Mutating a minibinder against a WGR domain-containing protein

The target is a WGR domain-containing protein from Planctomycetia.

Target sequence: MDDRLVVVFEAHHPDRDHHRWYEMAVGRDLFDHWMMTIRYGRIGQPGQQRRYTAVDPDALRAIIRAHLLRRLSAPRRIGCAYRLASCMCATELDLSWLPEDVIERFERSPLSGPER

Starting binder sequence: MERYLFVSDKGEALILYLDLEKGINYFRFLNKEEIEEYKKLAEPGEPEPPPEFRKVFEYLSKKYKPFKVKN

Predicted starting complex, target first:
């Protein structure tokens, strides 16, 4: 199953040597329903994965919005901000999965150096 | 594979990689050293992307100005 959109965020706590990552992938499942898969964790740990599906793309966009808003609350919850690092997508691109009003609120940051 | 530098009016920049064989595009944000290195390789003039990559170009061009990078 190939993802059509993969967005990667990173959060690095300067005082605690914590490096967290968050990946959001959008694609189709075997039943041709839209699916969002999130993968996240701390570097050096196994991480976690969650999957959300919808027949209606607007329902999935609402789920995507809620998850991205949760990432924006990270400074209050974990003491550091997630920053947008990279995006991979198919040439038949659907960046519209990403709510522009929310995505614009993320700071941009290059991927971490040798840890990657 | 083709590469494009996108630069914002605030000085942020990203590099876009286009994999014509796999039909995949990938972009990542650049640090200051990388921005200066890619600016040296940038060709003058507004680039015209391959048709199948037009959507990602249009999306990024809302905030960033594109330059083709010499290979």
């Amino acid at each position: 199953m190939d993802d059509r959109l993969v967005v990667v965020f990173e959060a690095h706590h300067p005082d605690r040597d914590h490096h967290r990552w968050y990946e959001m992938a959008v694609g189709r499942d075997l039943f041709d329903h839209w699916m969002m898969t999130i993968r996240y964790g701390r570097i050096g740990q196994p991480g976690q994965q969650r999957r959300y599906t919808a027949v209606d793309p607007d329902a999935l966009r609402a789920i995507i919005r809620a998850h991205l808003l949760r990432r924006l609350s990270a400074p209050r919850r974990i003491g550091c901000a997630y920053r947008l690092a990279s995006c991979m997508c198919a040439t038949e691109l659907d960046l519209s999965w990403l709510p522009e009003d929310v995505i614009e609120r993320f700071e941009r940051s290059p991927l971490s150096g040798p840890e990657r | 594979m083709e590469r494009y530098l996108f630069v914002s009016d605030k000085g942020e920049a990203l590099i876009l990689y286009l994999d014509l064989e796999k039909g995949i595009n990938y972009f990542r944000f650049l640090n200051k050293e990388e921005i200066e290195e890619y600016k040296k390789l940038a060709e003058p003039g507004e680039p015209e992307p391959p048709p199948e990559f037009r959507k990602v170009f249009e999306y990024l061009s809302k905030k960033y100005k594109p330059f083709k990078v010499k290979n």

All structures and outcomes here are computed predictions, and none has been checked by experiment.

With the starting design as the parent, what does F29->L do in the binder's third strand? Computed binding goes down sharply. F29 rests against target L84, A85 and R108 and makes a backbone hydrogen bond with A85. With leucine, the binder cannot be placed reliably, which suggests that being hydrophobic is not enough here.

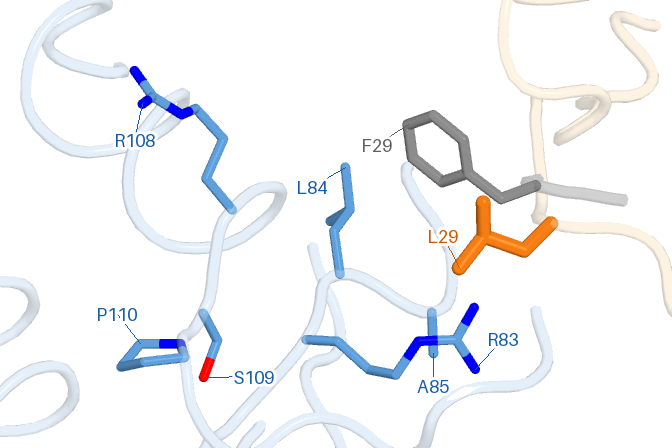
F29->L near target L84, A85 and R108, with the old side chain gray, the new one orange and target residues blue. Here and below, any dashes link polar atoms that lie close in one sampled model; a bond that most other predictions lack is treated as absent in the text.

Does F29->I fare differently? It too is a far poorer predicted binder, with an uncertain placement. Isoleucine generally suits strands, but it probably cannot cover the target as the broad, flat ring does.

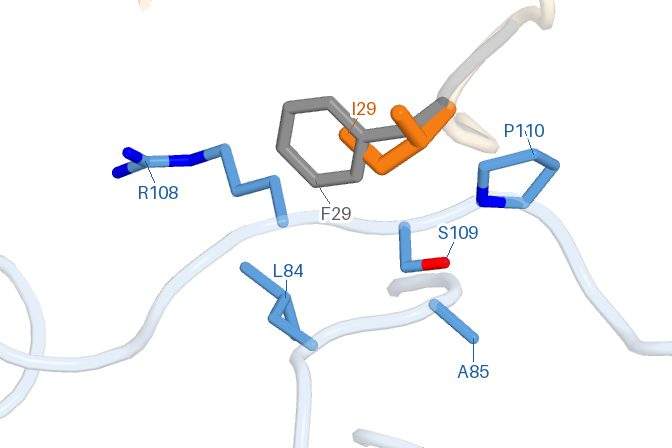
F29->I beside target L84, A85 and R108.

What about reversing a charge in the binder's second helix, with K55->D? Computed binding goes down. Lysine grazes target L93, while aspartate grazes target T91. Such faint contacts do not explain the loss.

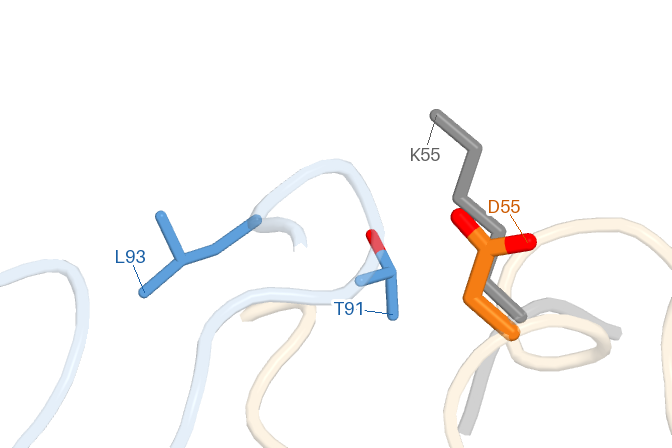
K55->D with target T91 and L93.

Back on the third strand, how does Y26->H fare? The variant is a poorer predicted binder. Tyrosine lies across target S86 and M88, whereas histidine keeps only M88. The smaller, more polar ring seems to cover less of the target's strand.

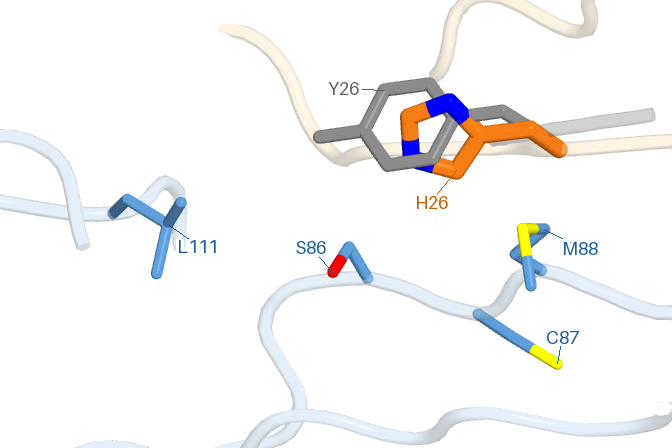
Y26->H near target S86, C87 and M88.

What follows from E12->N in the binder's second strand? Predicted binding falls. Glutamate sits against target R108, but asparagine only brushes R108 and P110. Elsewhere, binder K63 trades its closeness to the like-charged target R108 for a salt bridge with target E107, and binder F29 loses its packing against target A85. That loss, together with removing a negative charge beside an arginine, may outweigh the gain.

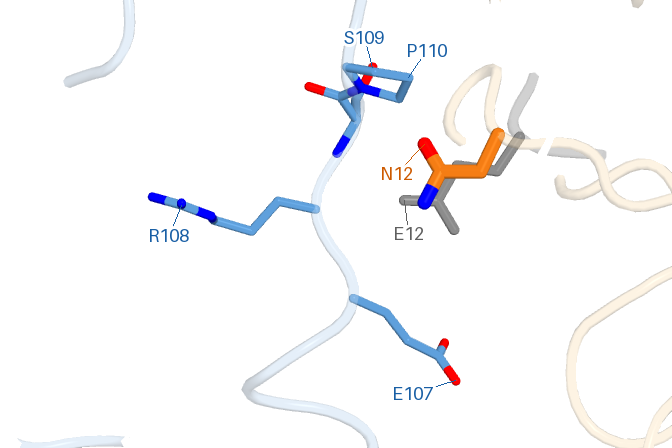
E12->N with target E107, R108 and P110.

And if the third strand takes N25->S? Computed binding goes up, and this variant becomes the parent. Both residues pair with the backbone of target C89 and make a further hydrogen bond to it. Serine gives up asparagine's packing against C89 and its hydrogen bond to the backbone of target A90, so the contacts alone do not explain the gain. Perhaps a smaller side chain lets the strands settle together more easily.

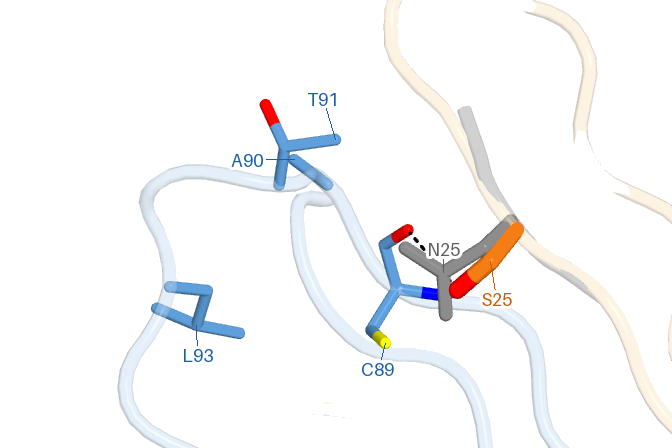
N25->S beside target C89, A90 and T91.

Farther along that strand, what does F27->M do? It makes a much poorer predicted binder. Methionine keeps both the backbone hydrogen bond and the packing with target C87, so no lost contact accounts for this. A rigid ring may support the interface in a way that a flexible chain cannot.

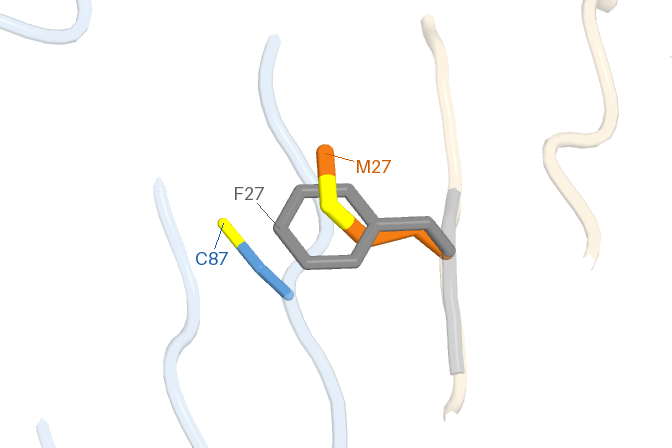
F27->M next to target C87.

How does the second helix respond to V56->Y? Computed binding drops steeply. In the parent, valine meets target L95, while tyrosine reaches C89 and L93 as well. Touching more need not mean fitting better, and the ring probably crowds this space.

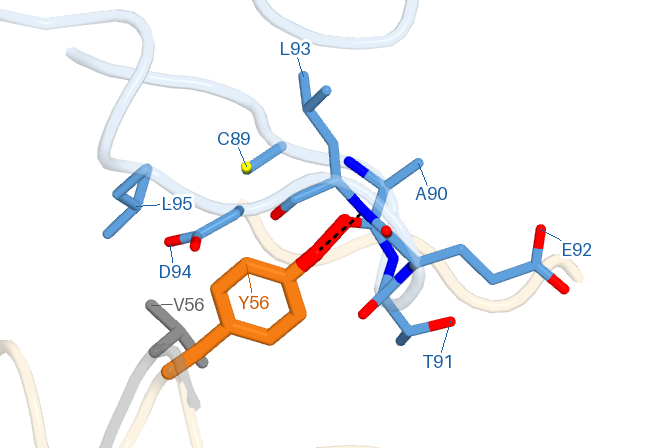
V56->Y among target C89, L93 and L95.

What comes of L30->I, in a binder loop? Predicted binding stays about the same, and the parent is kept. Either side chain merely skims target P110, so its branching probably matters little.

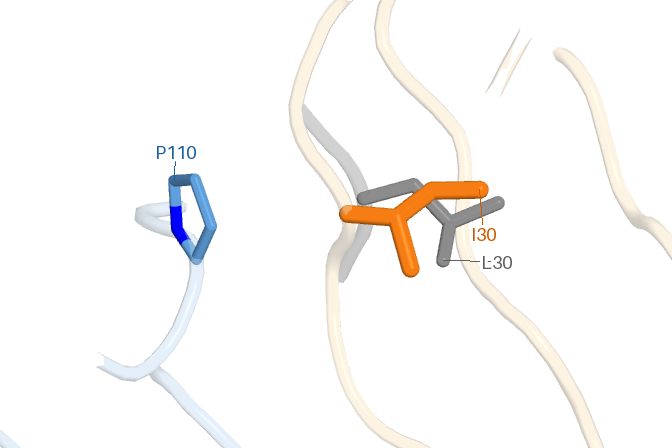
L30->I near target P110.

Suppose the mutation is F27->K: what then? Computed binding goes far down. Phenylalanine lies against target C87, but the lysine variant has no dependable placement. Putting a charge where a nonpolar ring was packed is likely to be costly.

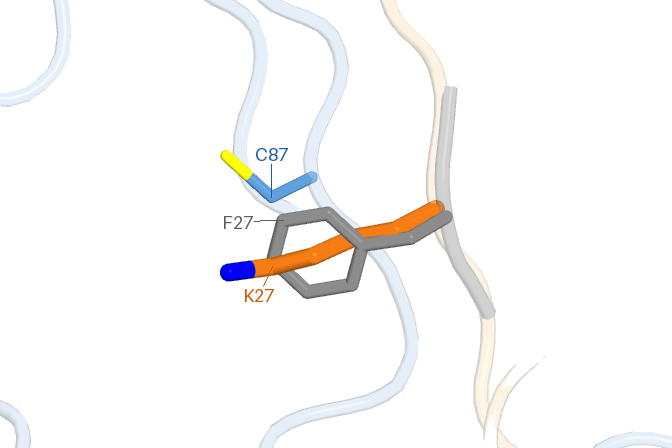
F27->K with target C87.

Where does V56->L lead? It gives a poorer predicted binder, although leucine touches target L95 just as valine does. The loss is smaller than with tyrosine, consistent with a site that objects more as the side chain grows.

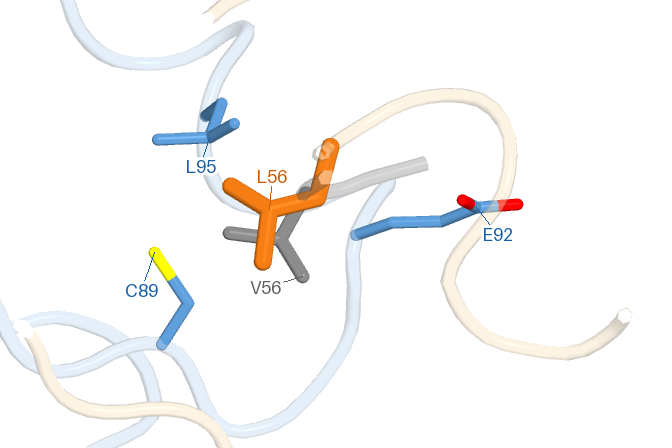
V56->L near target C89, E92 and L95.

What is the effect of Y64->K, in the loop after the second helix? Computed binding declines. Tyrosine lightly touches target R108, while lysine finds no lasting partner on the target. Binder K63 leaves target R108 and gains a salt bridge with target E104, which looks helpful, so these contacts leave the decline unexplained. The tyrosine might support the binder's own fold.

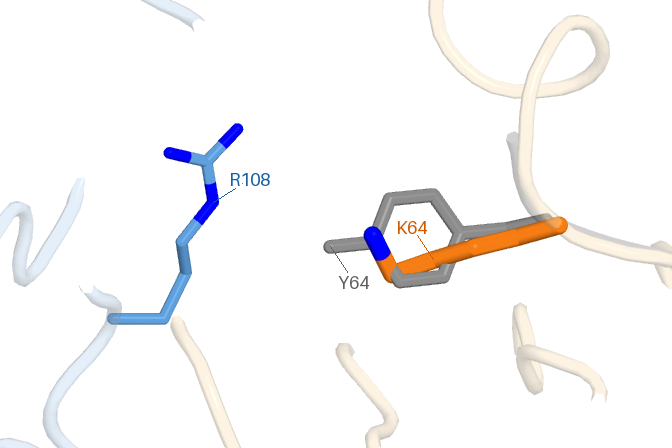
Y64->K beside target R108.

How about removing a loop charge with E52->T? Computed binding is essentially unchanged, and the parent stays. Both residues make only glancing contact with target T91, suggesting that little depends on this charge.

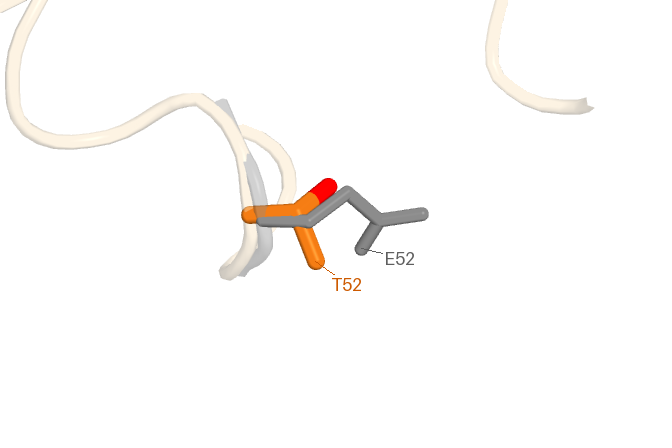
E52->T, with no target residue near enough to be drawn.

What happens with F29->A? The variant is a far poorer predicted binder. Alanine keeps the backbone hydrogen bond with target A85 and touches target R108 and S109, but the packing against L84 and A85 is gone. Taken with leucine and isoleucine, this points to the ring itself, beyond the backbone pairing.

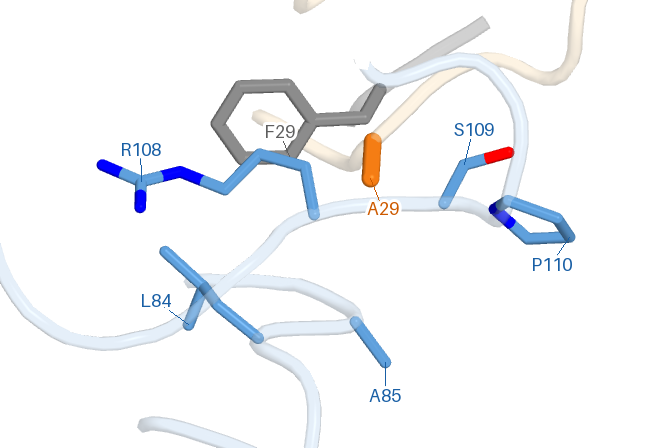
F29->A with target L84, A85, R108 and S109.

At the other end of that strand, what does G23->K bring? It yields a better predicted binder, which becomes the parent and retains S25. Glycine pairs with the backbone of target T91. Lysine keeps that pairing, adds a hydrogen bond from its backbone to T91, and nestles against it, while binder V56 loses contact with target L95. The gain plausibly comes from a closer fit around T91, since the lysine forms no salt bridge with the target.

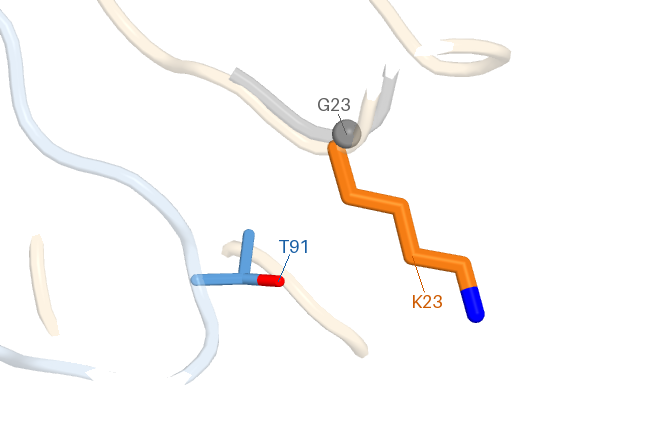
G23->K next to target T91.

How does this parent take F27->P? Computed binding falls heavily, and the binder's position becomes uncertain. Phenylalanine both touches target C87 and pairs with its backbone. Proline has neither an aromatic ring nor a backbone amide hydrogen, so it probably disrupts packing and strand pairing alike.

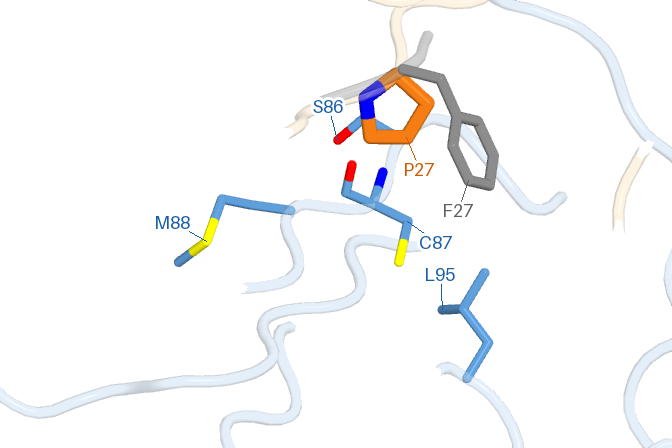
The F27->P variant laid onto the parent's pose, with target S86, C87, M88 and L95.

Does F27->M behave differently now that binder K23 is present? Again it is a much poorer predicted binder. Methionine preserves the contacts with target C87 and also reaches target L95, while binder R28 comes away from target S86. The same result in both parents strengthens the inference that the ring's shape matters.

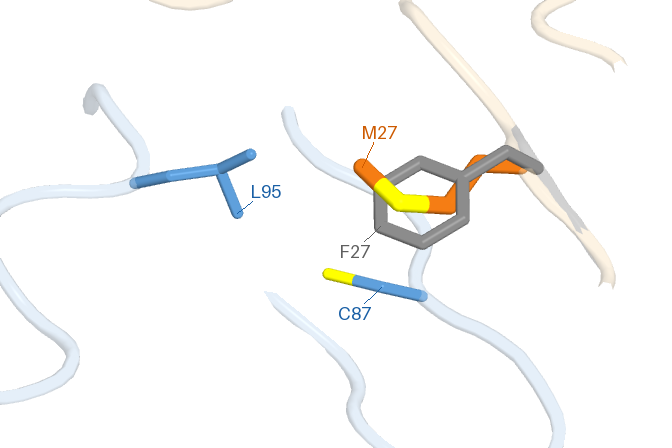
F27->M with target C87 and L95.

What does the loop mutation F53->Q do? Computed binding goes down. Phenylalanine presses against target T91, whereas glutamine hardly reaches it, and binder S25 loses its side-chain hydrogen bond to the backbone of target C89. The ring may brace this end of the paired strands.

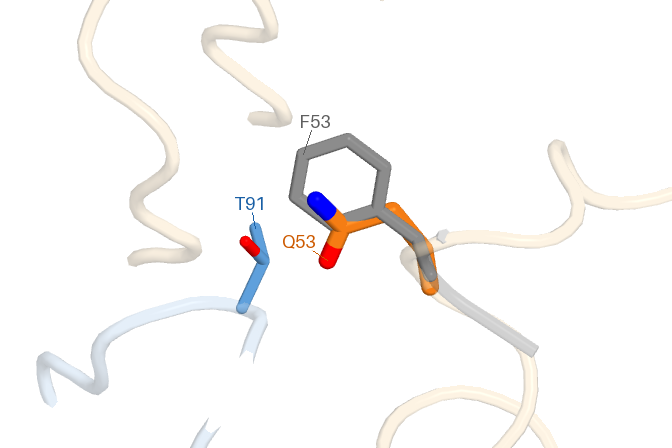
F53->Q beside target T91.

The best design overall carries N25->S and G23->K, and it is a far better predicted binder than the start, with a confidently modelled interface.

Final binder sequence: MERYLFVSDKGEALILYLDLEKKISYFRFLNKEEIEEYKKLAEPGEPEPPPEFRKVFEYLSKKYKPFKVKN

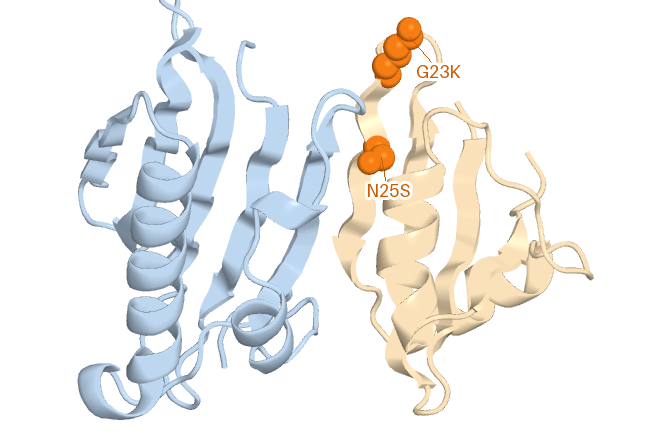
The whole final complex, with the target pale blue, the binder pale orange and the changed side chains K23 and S25 as orange spheres.

So what does this target want from a binder? The predictions favor a strand that pairs with its backbone, joining binder positions 23, 25, 27 and 29 to target T91, C89, C87 and A85, respectively. On that binder strand they prefer lysine to glycine at 23, a small, hydrogen-bonding serine at 25, and a tyrosine at 26 that spans target S86 and M88. Above all, they favor phenylalanine at 27 and 29, where every replacement tried greatly lowers computed binding.

Around the strand, the predictions favor keeping binder F53 against target T91, a compact valine at binder position 56, and binder E12, K55 and Y64. In the final model, binder K55 and K62 form salt bridges with target D94 and E100, respectively, though K62 is never varied. Binder loop positions 30 and 52 tolerate the mutations tried. The changes to avoid, by these predictions, are removing the strand's phenylalanine rings, putting a lysine or proline at 27, adding bulk at 56 and reversing the charge at 55.